User: The target is an organic solvent tolerance-like N-terminal domain-containing protein from Flavobacteriales. Its site combines strands and loops, with hydrophobic side chains among polar ones. The binder is a nanobody, numbered sequentially along its chain.

Target: MKNIYALLFIMLSFSFFGQEEIPEISWDDLVIKDFEEATSETGGTFKKAVLTKEQKALDGTKIIMAGNYHVLDNFGSKTYLLSREEIIMHPMQRDEVIRLKMDKDPEIYFGRKLKISGVLHIDTDPEAETIYYITDVKKVKNTGKIEGED

Starting binder: QVQLQESGGGLVQAGDSLRLSCAASGRTSSIVIMGWFRQAPGKEREFVAGIYWSSGITHYADFVKGRFTISRDNVKNTVYLQMNSLKPEDTAVYYCAALALPPPGSPFYLDLYWGQGTQVTVSS

Structure prediction before any mutation:
Amino acid sequence: MKNIYALLFIMLSFSFFGQEEIPEISWDDLVIKDFEEATSETGGTFKKAVLTKEQKALDGTKIIMAGNYHVLDNFGSKTYLLSREEIIMHPMQRDEVIRLKMDKDPEIYFGRKLKISGVLHIDTDPEAETIYYITDVKKVKNTGKIEGED
Amino acid sequence: QVQLQESGGGLVQAGDSLRLSCAASGRTSSIVIMGWFRQAPGKEREFVAGIYWSSGITHYADFVKGRFTISRDNVKNTVYLQMNSLKPEDTAVYYCAALALPPPGSPFYLDLYWGQGTQVTVSS
């Protein structure tokens, strides 16, 4: 009888901690602390982001993240960004924002705090638009429900 | 790639109004935010007001307290600063600034392009 209860508890624990839980990551988890100088095949020099083992492991994983959501108009198209700080007339670099690859958002917001889910991608190419970008972007509601899953 | 031309500065009395203008040229479709900074003698350049180019959403420094209004004309690529109830402490060089994106597909950055500045002097 005792072994049956232990097995049931273990199975319930596995169900509770299953692989379906989407981790929430922070901006501190993504901070790029190092860049190294490298030479391209064409002989030019560039700065390549140096990522931690933990950061590299995030590539291609589904995550939840909060930040300041921006929709910027660029040459008639929209650029969707998540930033740590609100963008108010100050310079920013490609390692300080995350590009969101998403369907058109009919509303244009600036600095609105949002939580999103999606697949995180890492691109250390110096020609990449951003170091981090997120695909399959969904907004996360106050209930914790991911928009568009209903 | 973006050039900015200010106008409208001058000498006025306390309590007066002035309207500053700033026309943008060059790669103006890359502009995402335009705005104004100012620099008083012996002080650092400080933010005054900004406007998001697509939405028209505005931001103001706390010291503005509703006295200044920023607006835009997207057809003329021009931003305006209406300054009312001017005080002697508003005396400064006012700089137009534009925050612009690089062409699509290029490495991202947001950098400020600056005008030459226009003097505003408010006497007692």

Reply: All structures and outcomes here are computed, not measured, and real binding may differ. Each variant mutates the incumbent, the best binder so far.

User: True or false: Ser29→Ala, Ser30→Asp and Ile33→Val in CDR1 would outperform the starting design.

Reply: False, a tie is predicted, so the incumbent stays. Ala29 still rests on the target's Phe75, Asp30 leaves that ring, and Val33 trades the target's Met89 for Ile88. Two CDR3 backbone hydrogen bonds also go, so the contacts don't explain the tie.

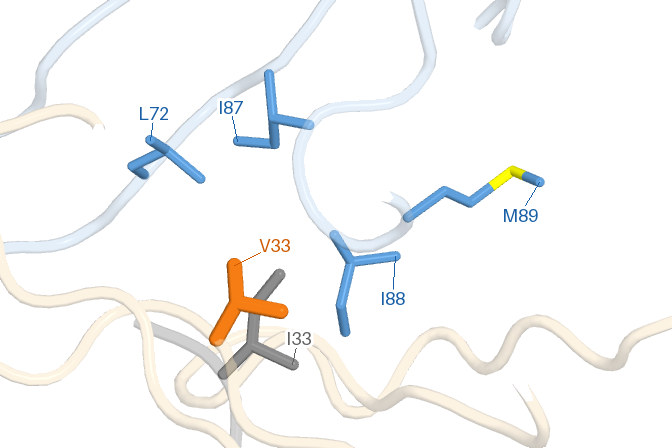
Ile33→Val near the target's Ile88 and Met89, with the old side chain gray, the new orange and target residues blue. Throughout, dashed lines are the polar contacts of just the one model drawn; the text follows the consensus of the predictions, so the two can differ.

User: Would Ser29→Thr with Tyr109→Phe outcompete the incumbent?

Reply: Yes, in the prediction, and both are kept. Position 29 exchanges packing on the target's Phe75 for a backbone hydrogen bond to Asn74. In CDR3, Tyr109 only grazes the target. As the pose shifts, Phe109 settles against the target's Leu72, Leu81, Arg94, Val97, Glu129 and Thr130, largely replacing the binder's Phe108, and pairs backbones with Met92. Losing the hydroxyl plausibly suits this partly greasy pocket, though neither mutation is tested alone.

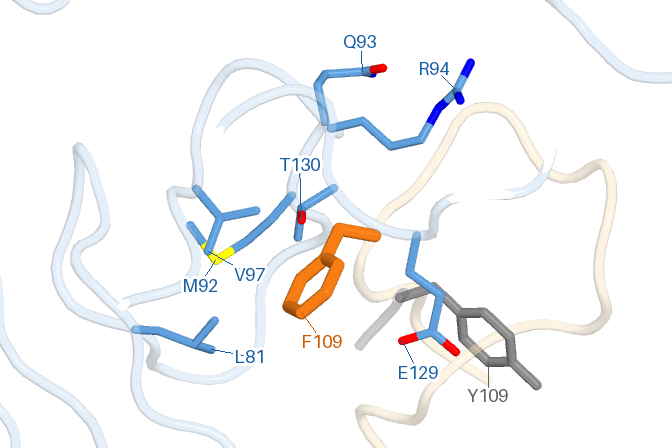
Tyr109→Phe among the target's Leu81, Met92, Arg94 and Val97.

User: Does Tyr52→Arg in CDR2 weaken the interaction?

Reply: Yes, it is predicted to, and is dropped. Arginine keeps tyrosine's packing on the target's Phe110 but loses its hydrogen bond to the Ile87 backbone. A flexible, charged chain probably suits these hydrophobic neighbours less than a ring does.

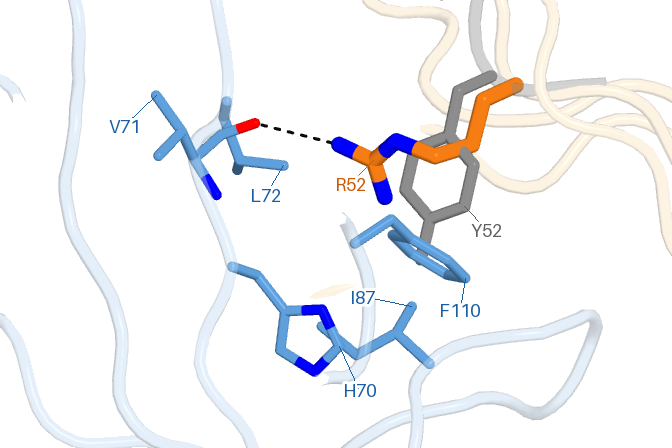
Tyr52→Arg near the target's Ile87 and Phe110.

User: Does Tyr52→Phe with Leu110→Asp leave binding unchanged?

Reply: No, predicted binding falls sharply, and the incumbent stands. No reliable pose emerges. The binder's Leu110, in CDR3, normally lies against the target's Ile87 and Met92, where burying a charge could be costly. Position 52 also loses its hydrogen-bonding hydroxyl.

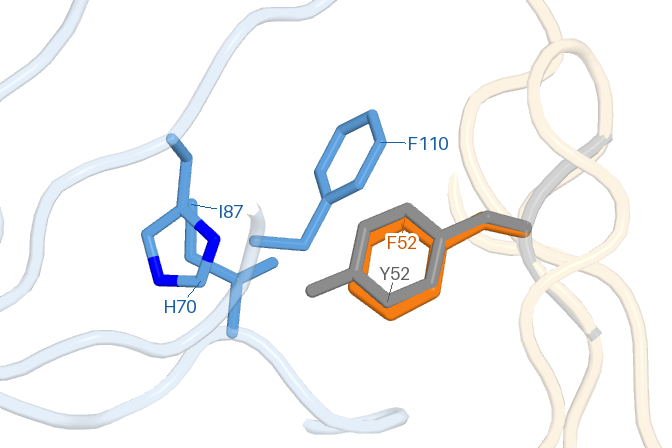
Tyr52→Phe, overlaid on the earlier pose, near the target's Ile87 and Phe110.

User: Is binding gained or reduced with Ala98→Val and Phe108→Gly in CDR3?

Reply: Reduced, by prediction, so neither stays. Position 98 skims the target's Met89 either way. Glycine gives up the ring's packing on the target's Pro91 and Gln93 and may loosen the loop.

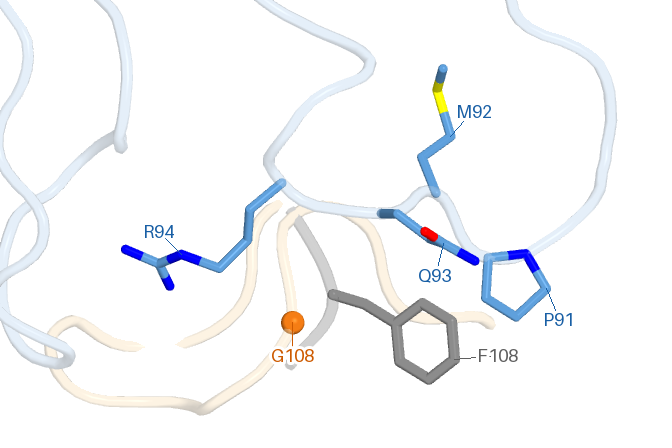
Phe108→Gly near the target's Pro91 and Gln93.

User: Will the target be bound less tightly after Gly35→Phe in CDR1 and Ala98→Leu?

Reply: Yes, far less tightly in the model, and both are discarded. The small originals sit at the edge of the target's Met89. Added bulk may crowd it, but there is no dependable pose to inspect.

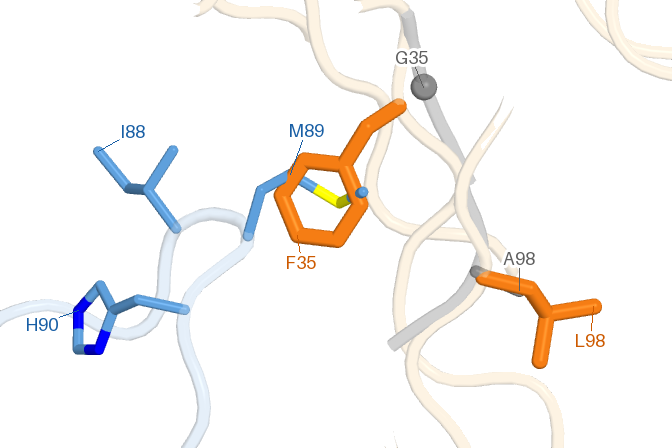
Gly35→Phe and Ala98→Leu, overlaid on the earlier pose, around the target's Met89.

User: True or false: Ala97→Val, at the base of CDR3, would outperform the incumbent.

Reply: True, as predicted, and it becomes the incumbent. Alanine hardly reaches the target's Met89, whereas valine packs against it, plausibly filling a small hydrophobic gap. The binder's Leu99 lets go of that methionine, while its Ile33 picks up the target's Ile88.

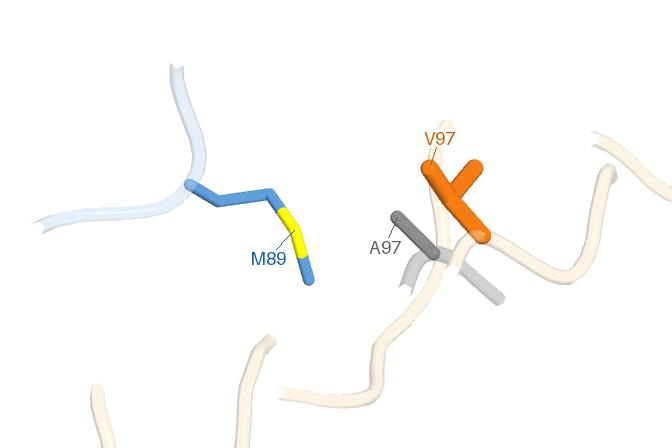
Ala97→Val beside the target's Met89.

User: Would Tyr52→Phe, Pro102→Gly and Gly105→Ser outcompete the incumbent?

Reply: Yes, they are expected to, and all carry forward. Phe52 packs on the target's Ile87 instead of hydrogen bonding to it. In CDR3, position 105 goes from slight contact to nothing steady, but Gly102, unlike proline, makes a backbone hydrogen bond to the target's Arg94, as do binder residues 103, 106 and 108. Glycine's flexibility may let the loop settle there. Phe52's presence here also points to Asp110 as the earlier problem.

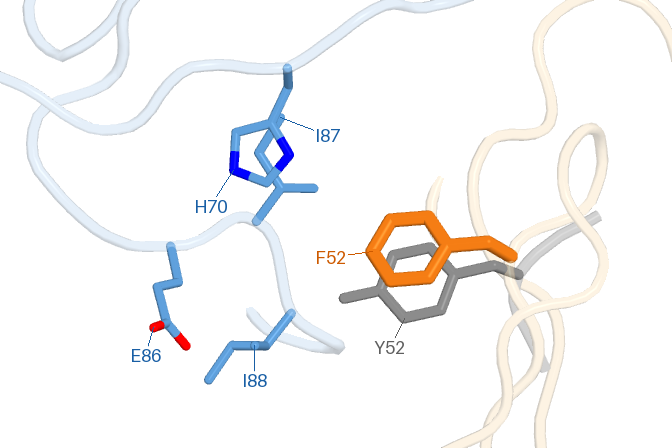
Tyr52→Phe beside the target's Ile87.

User: Does Thr29→Val with Phe52→Pro weaken the interaction?

Reply: Yes, modelled binding weakens, so the incumbent holds. Thr29 by now rests on the target's Phe75, and valine loses that contact, while Pro52 leaves Ile87. A new hydrogen bond from the binder's Ser54 to the target's Asp73 backbone apparently cannot compensate.

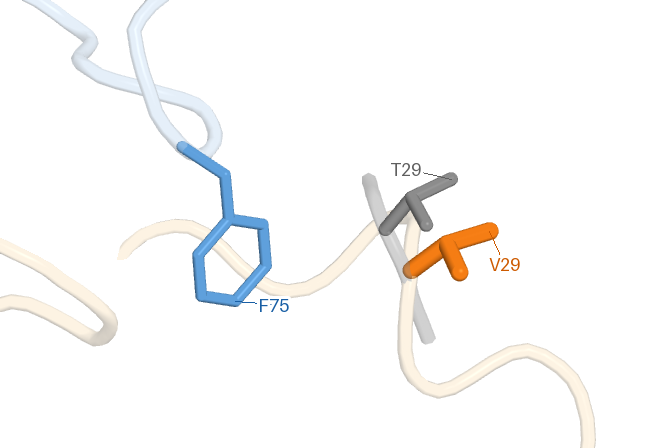
Thr29→Val near the target's Phe75.

User: Do Thr29→Val, Val97→Phe and Pro104→Ala leave binding unchanged?

Reply: No, computed binding drops steeply, and none is kept. Val29 again leaves the target's Phe75. Phe97 presses on the target's Met89, and Ala104 gains a backbone hydrogen bond to Arg94, which proline only brushes. However, the binder's Ile33 loses Met89, Phe52 loses Ile87, and Phe108 loses its bond to Arg94. The larger ring may displace its neighbours.

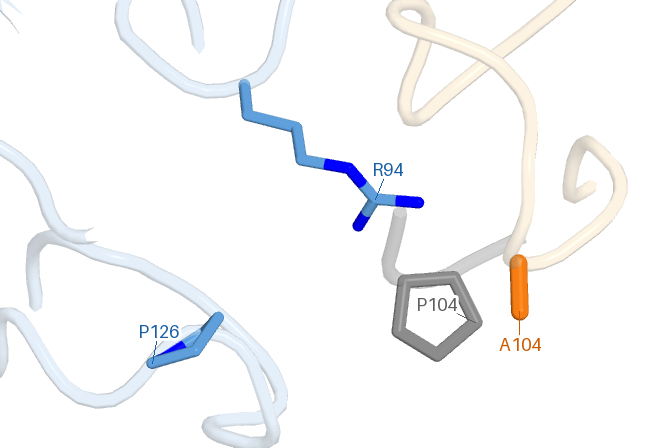
Pro104→Ala near the target's Arg94 and Pro126.

User: Is binding gained or reduced with Ser54→Lys in CDR2 and Asp111→Met in CDR3?

Reply: Greatly reduced, the model suggests, so both are dropped. Ser54 sits against the target's Asp73, and Asp111 grazes Pro91. Lysine might seem a natural partner for aspartate, but no credible pose forms, and the contacts don't reveal why.

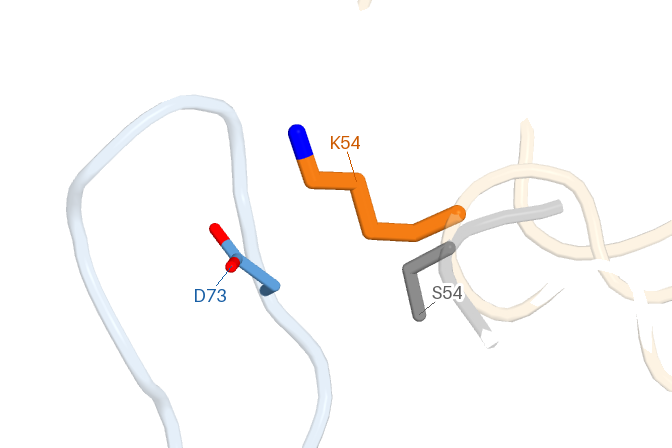
Ser54→Lys near the target's Asp73.

User: Will the target be bound less tightly after Phe52→Leu, Phe109→Leu and Leu110→Met?

Reply: Yes, much less tightly by prediction, and the incumbent remains. The originals cover the target's Ile87, Met92 and the pocket around Leu81 and Val97. The replacements are hydrophobic too, yet yield no trustworthy pose, suggesting that shape matters.

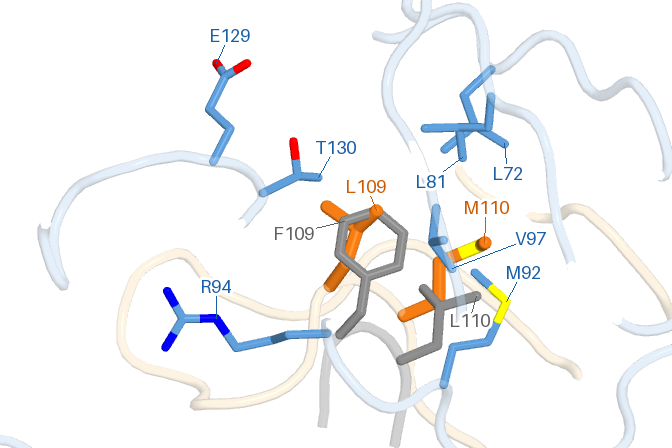
Phe109→Leu and Leu110→Met near the target's Leu81, Met92 and Val97.

User: True or false: Ile57→Ser in CDR2 with Pro107→Thr in CDR3 would outperform the incumbent.

Reply: True, according to the prediction, and both are adopted. Ser57 gives up contact with the target's Phe110. Thr107 keeps proline's backbone bond with the target's Arg94, packs on Phe35 and hydrogen bonds to Gln93, a mixed patch that plausibly suits its methyl and hydroxyl. The binder's Pro104 also pairs backbones with the target's Lys47, although two other bonds to Arg94 go.

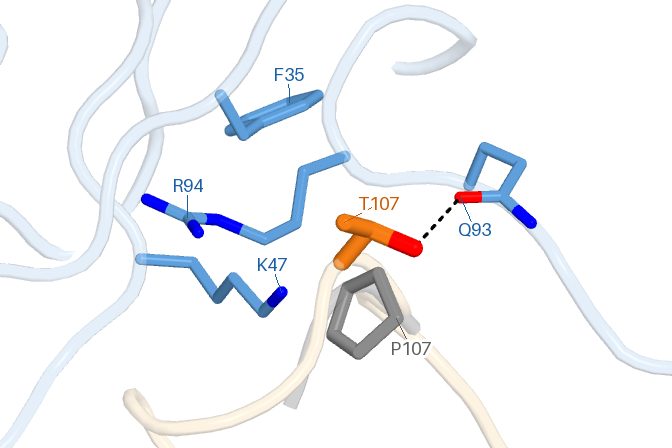
Pro107→Thr near the target's Phe35, Gln93 and Arg94.

User: Would Ile33→Leu with Leu112→Trp in CDR3 outcompete the incumbent?

Reply: No, it is expected to lose badly and is set aside. Leu33 abandons the target's Ile87, Ile88 and Met89 for Phe110. Trp112 leaves the target's Met89 and Pro91 to hydrogen bond with the Ile87 and Ile88 backbone. The binder's framework residues Phe37 and Phe47 also lose Met89, so its hydrophobic cradle seems to come apart.

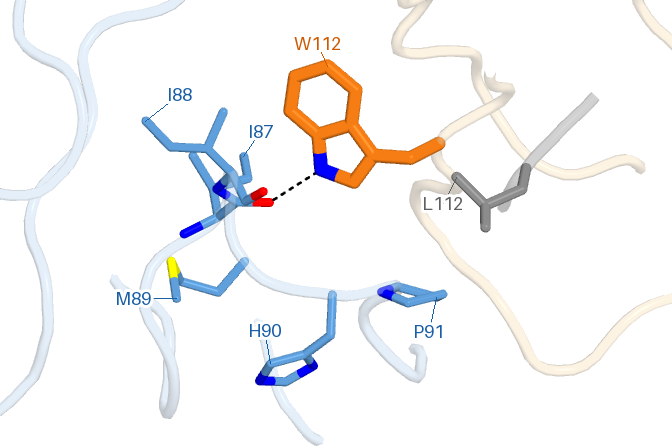
Leu112→Trp near the target's Ile87, Ile88, Met89 and Pro91.

User: Does Gly35→Asp with Phe108→Tyr weaken the interaction?

Reply: Yes, severely in the model, so neither is retained. Tyr108 keeps the packing on the target's Pro91 and Gln93 and adds a hydrogen bond to Gln93. But the pose shifts: position 35 grazes the target's Ile88 instead of Met89, which the binder's Ile33 and Phe47 also lose. A charge beside that methionine is a plausible cause.

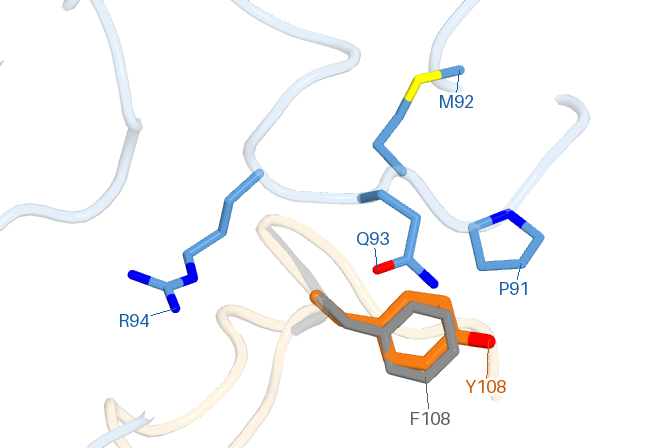
Phe108→Tyr beside the target's Pro91 and Gln93.

User: Does Thr29→Tyr with Thr107→Tyr leave binding unchanged?

Reply: No, predicted binding goes down, and the threonines stay. Tyr107 preserves the contacts with the target's Phe35, Gln93 and Arg94, but Tyr29 leaves Phe75, and the binder's Pro104 loses its bond with Lys47. Either loss could contribute.

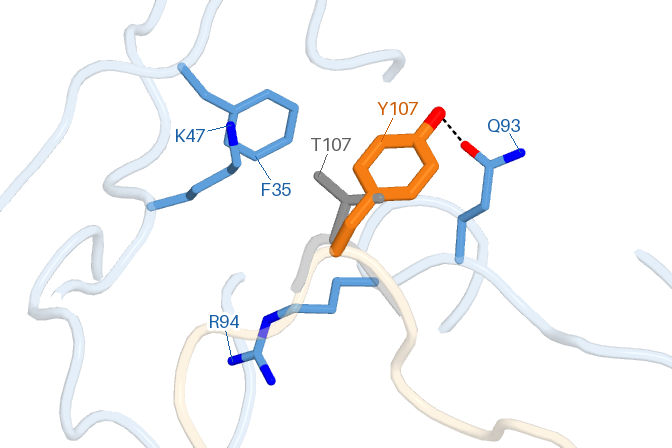
Thr107→Tyr near the target's Phe35, Lys47, Gln93 and Arg94.

User: Is binding gained or reduced with Thr29→Ser and Phe108→Arg?

Reply: Heavily reduced, as computed, so both are dropped. Arg108 still lies on the target's Pro91 and Gln93, but Ser29 slips off Phe75. The binder's Ile33 and Phe52 lose the target's Ile88 and Ile87, packing that new hydrogen bonds from Ser54 seemingly cannot replace.

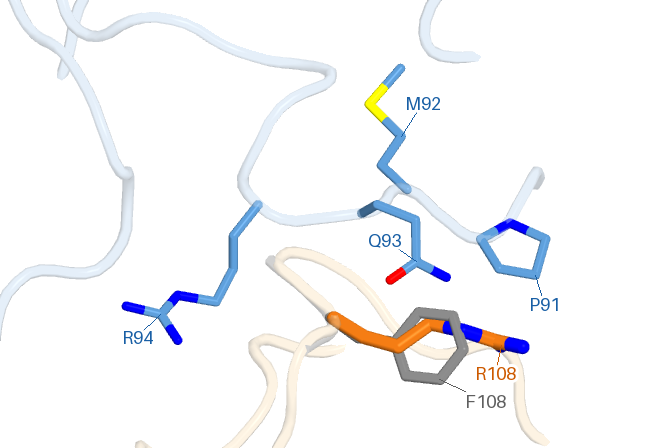
Phe108→Arg beside the target's Pro91 and Gln93.

User: Which design is best overall, and what does this target want?

Reply: The best carries Ser29→Thr, Tyr52→Phe, Ile57→Ser, Ala97→Val, Pro102→Gly, Gly105→Ser, Pro107→Thr and Tyr109→Phe. It is predicted to bind far better than the start, with a confidently modelled interface.

Final binder: QVQLQESGGGLVQAGDSLRLSCAASGRTTSIVIMGWFRQAPGKEREFVAGIFWSSGSTHYADFVKGRFTISRDNVKNTVYLQMNSLKPEDTAVYYCVALALGPPSSTFFLDLYWGQGTQVTVSS

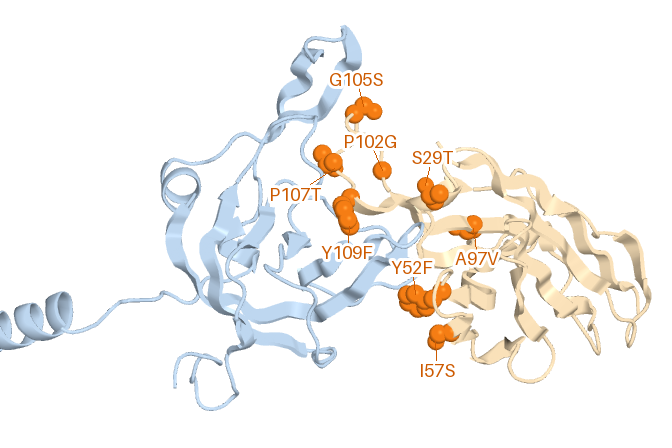
The final complex, with the target pale blue, the binder pale orange and mutated side chains as orange spheres.

The predictions favor a fitted hydrophobic cradle for the target's Ile87 to Met89, built from the binder's Ile33, Phe37, Phe47, Phe52 and Leu112, with modest valine at 97. In CDR3 they favor Phe108 over the target's Pro91, Phe109 in the Leu81 and Val97 pocket, Leu110 against Ile87 and Met92, and backbone hydrogen bonds to the target's Lys47, Met92 and Arg94. Threonine suits binder positions 29 and 107, beside the target's Phe75 and Phe35.

They disfavor arginine at binder position 52 and, less certainly because those mutations come in groups, charge at 35, 108 or 110 and extra bulk at 35, 97, 98 or 112. Above all, they disfavor gaining hydrogen bonds at the expense of packing around the target's Ile87 and Met89.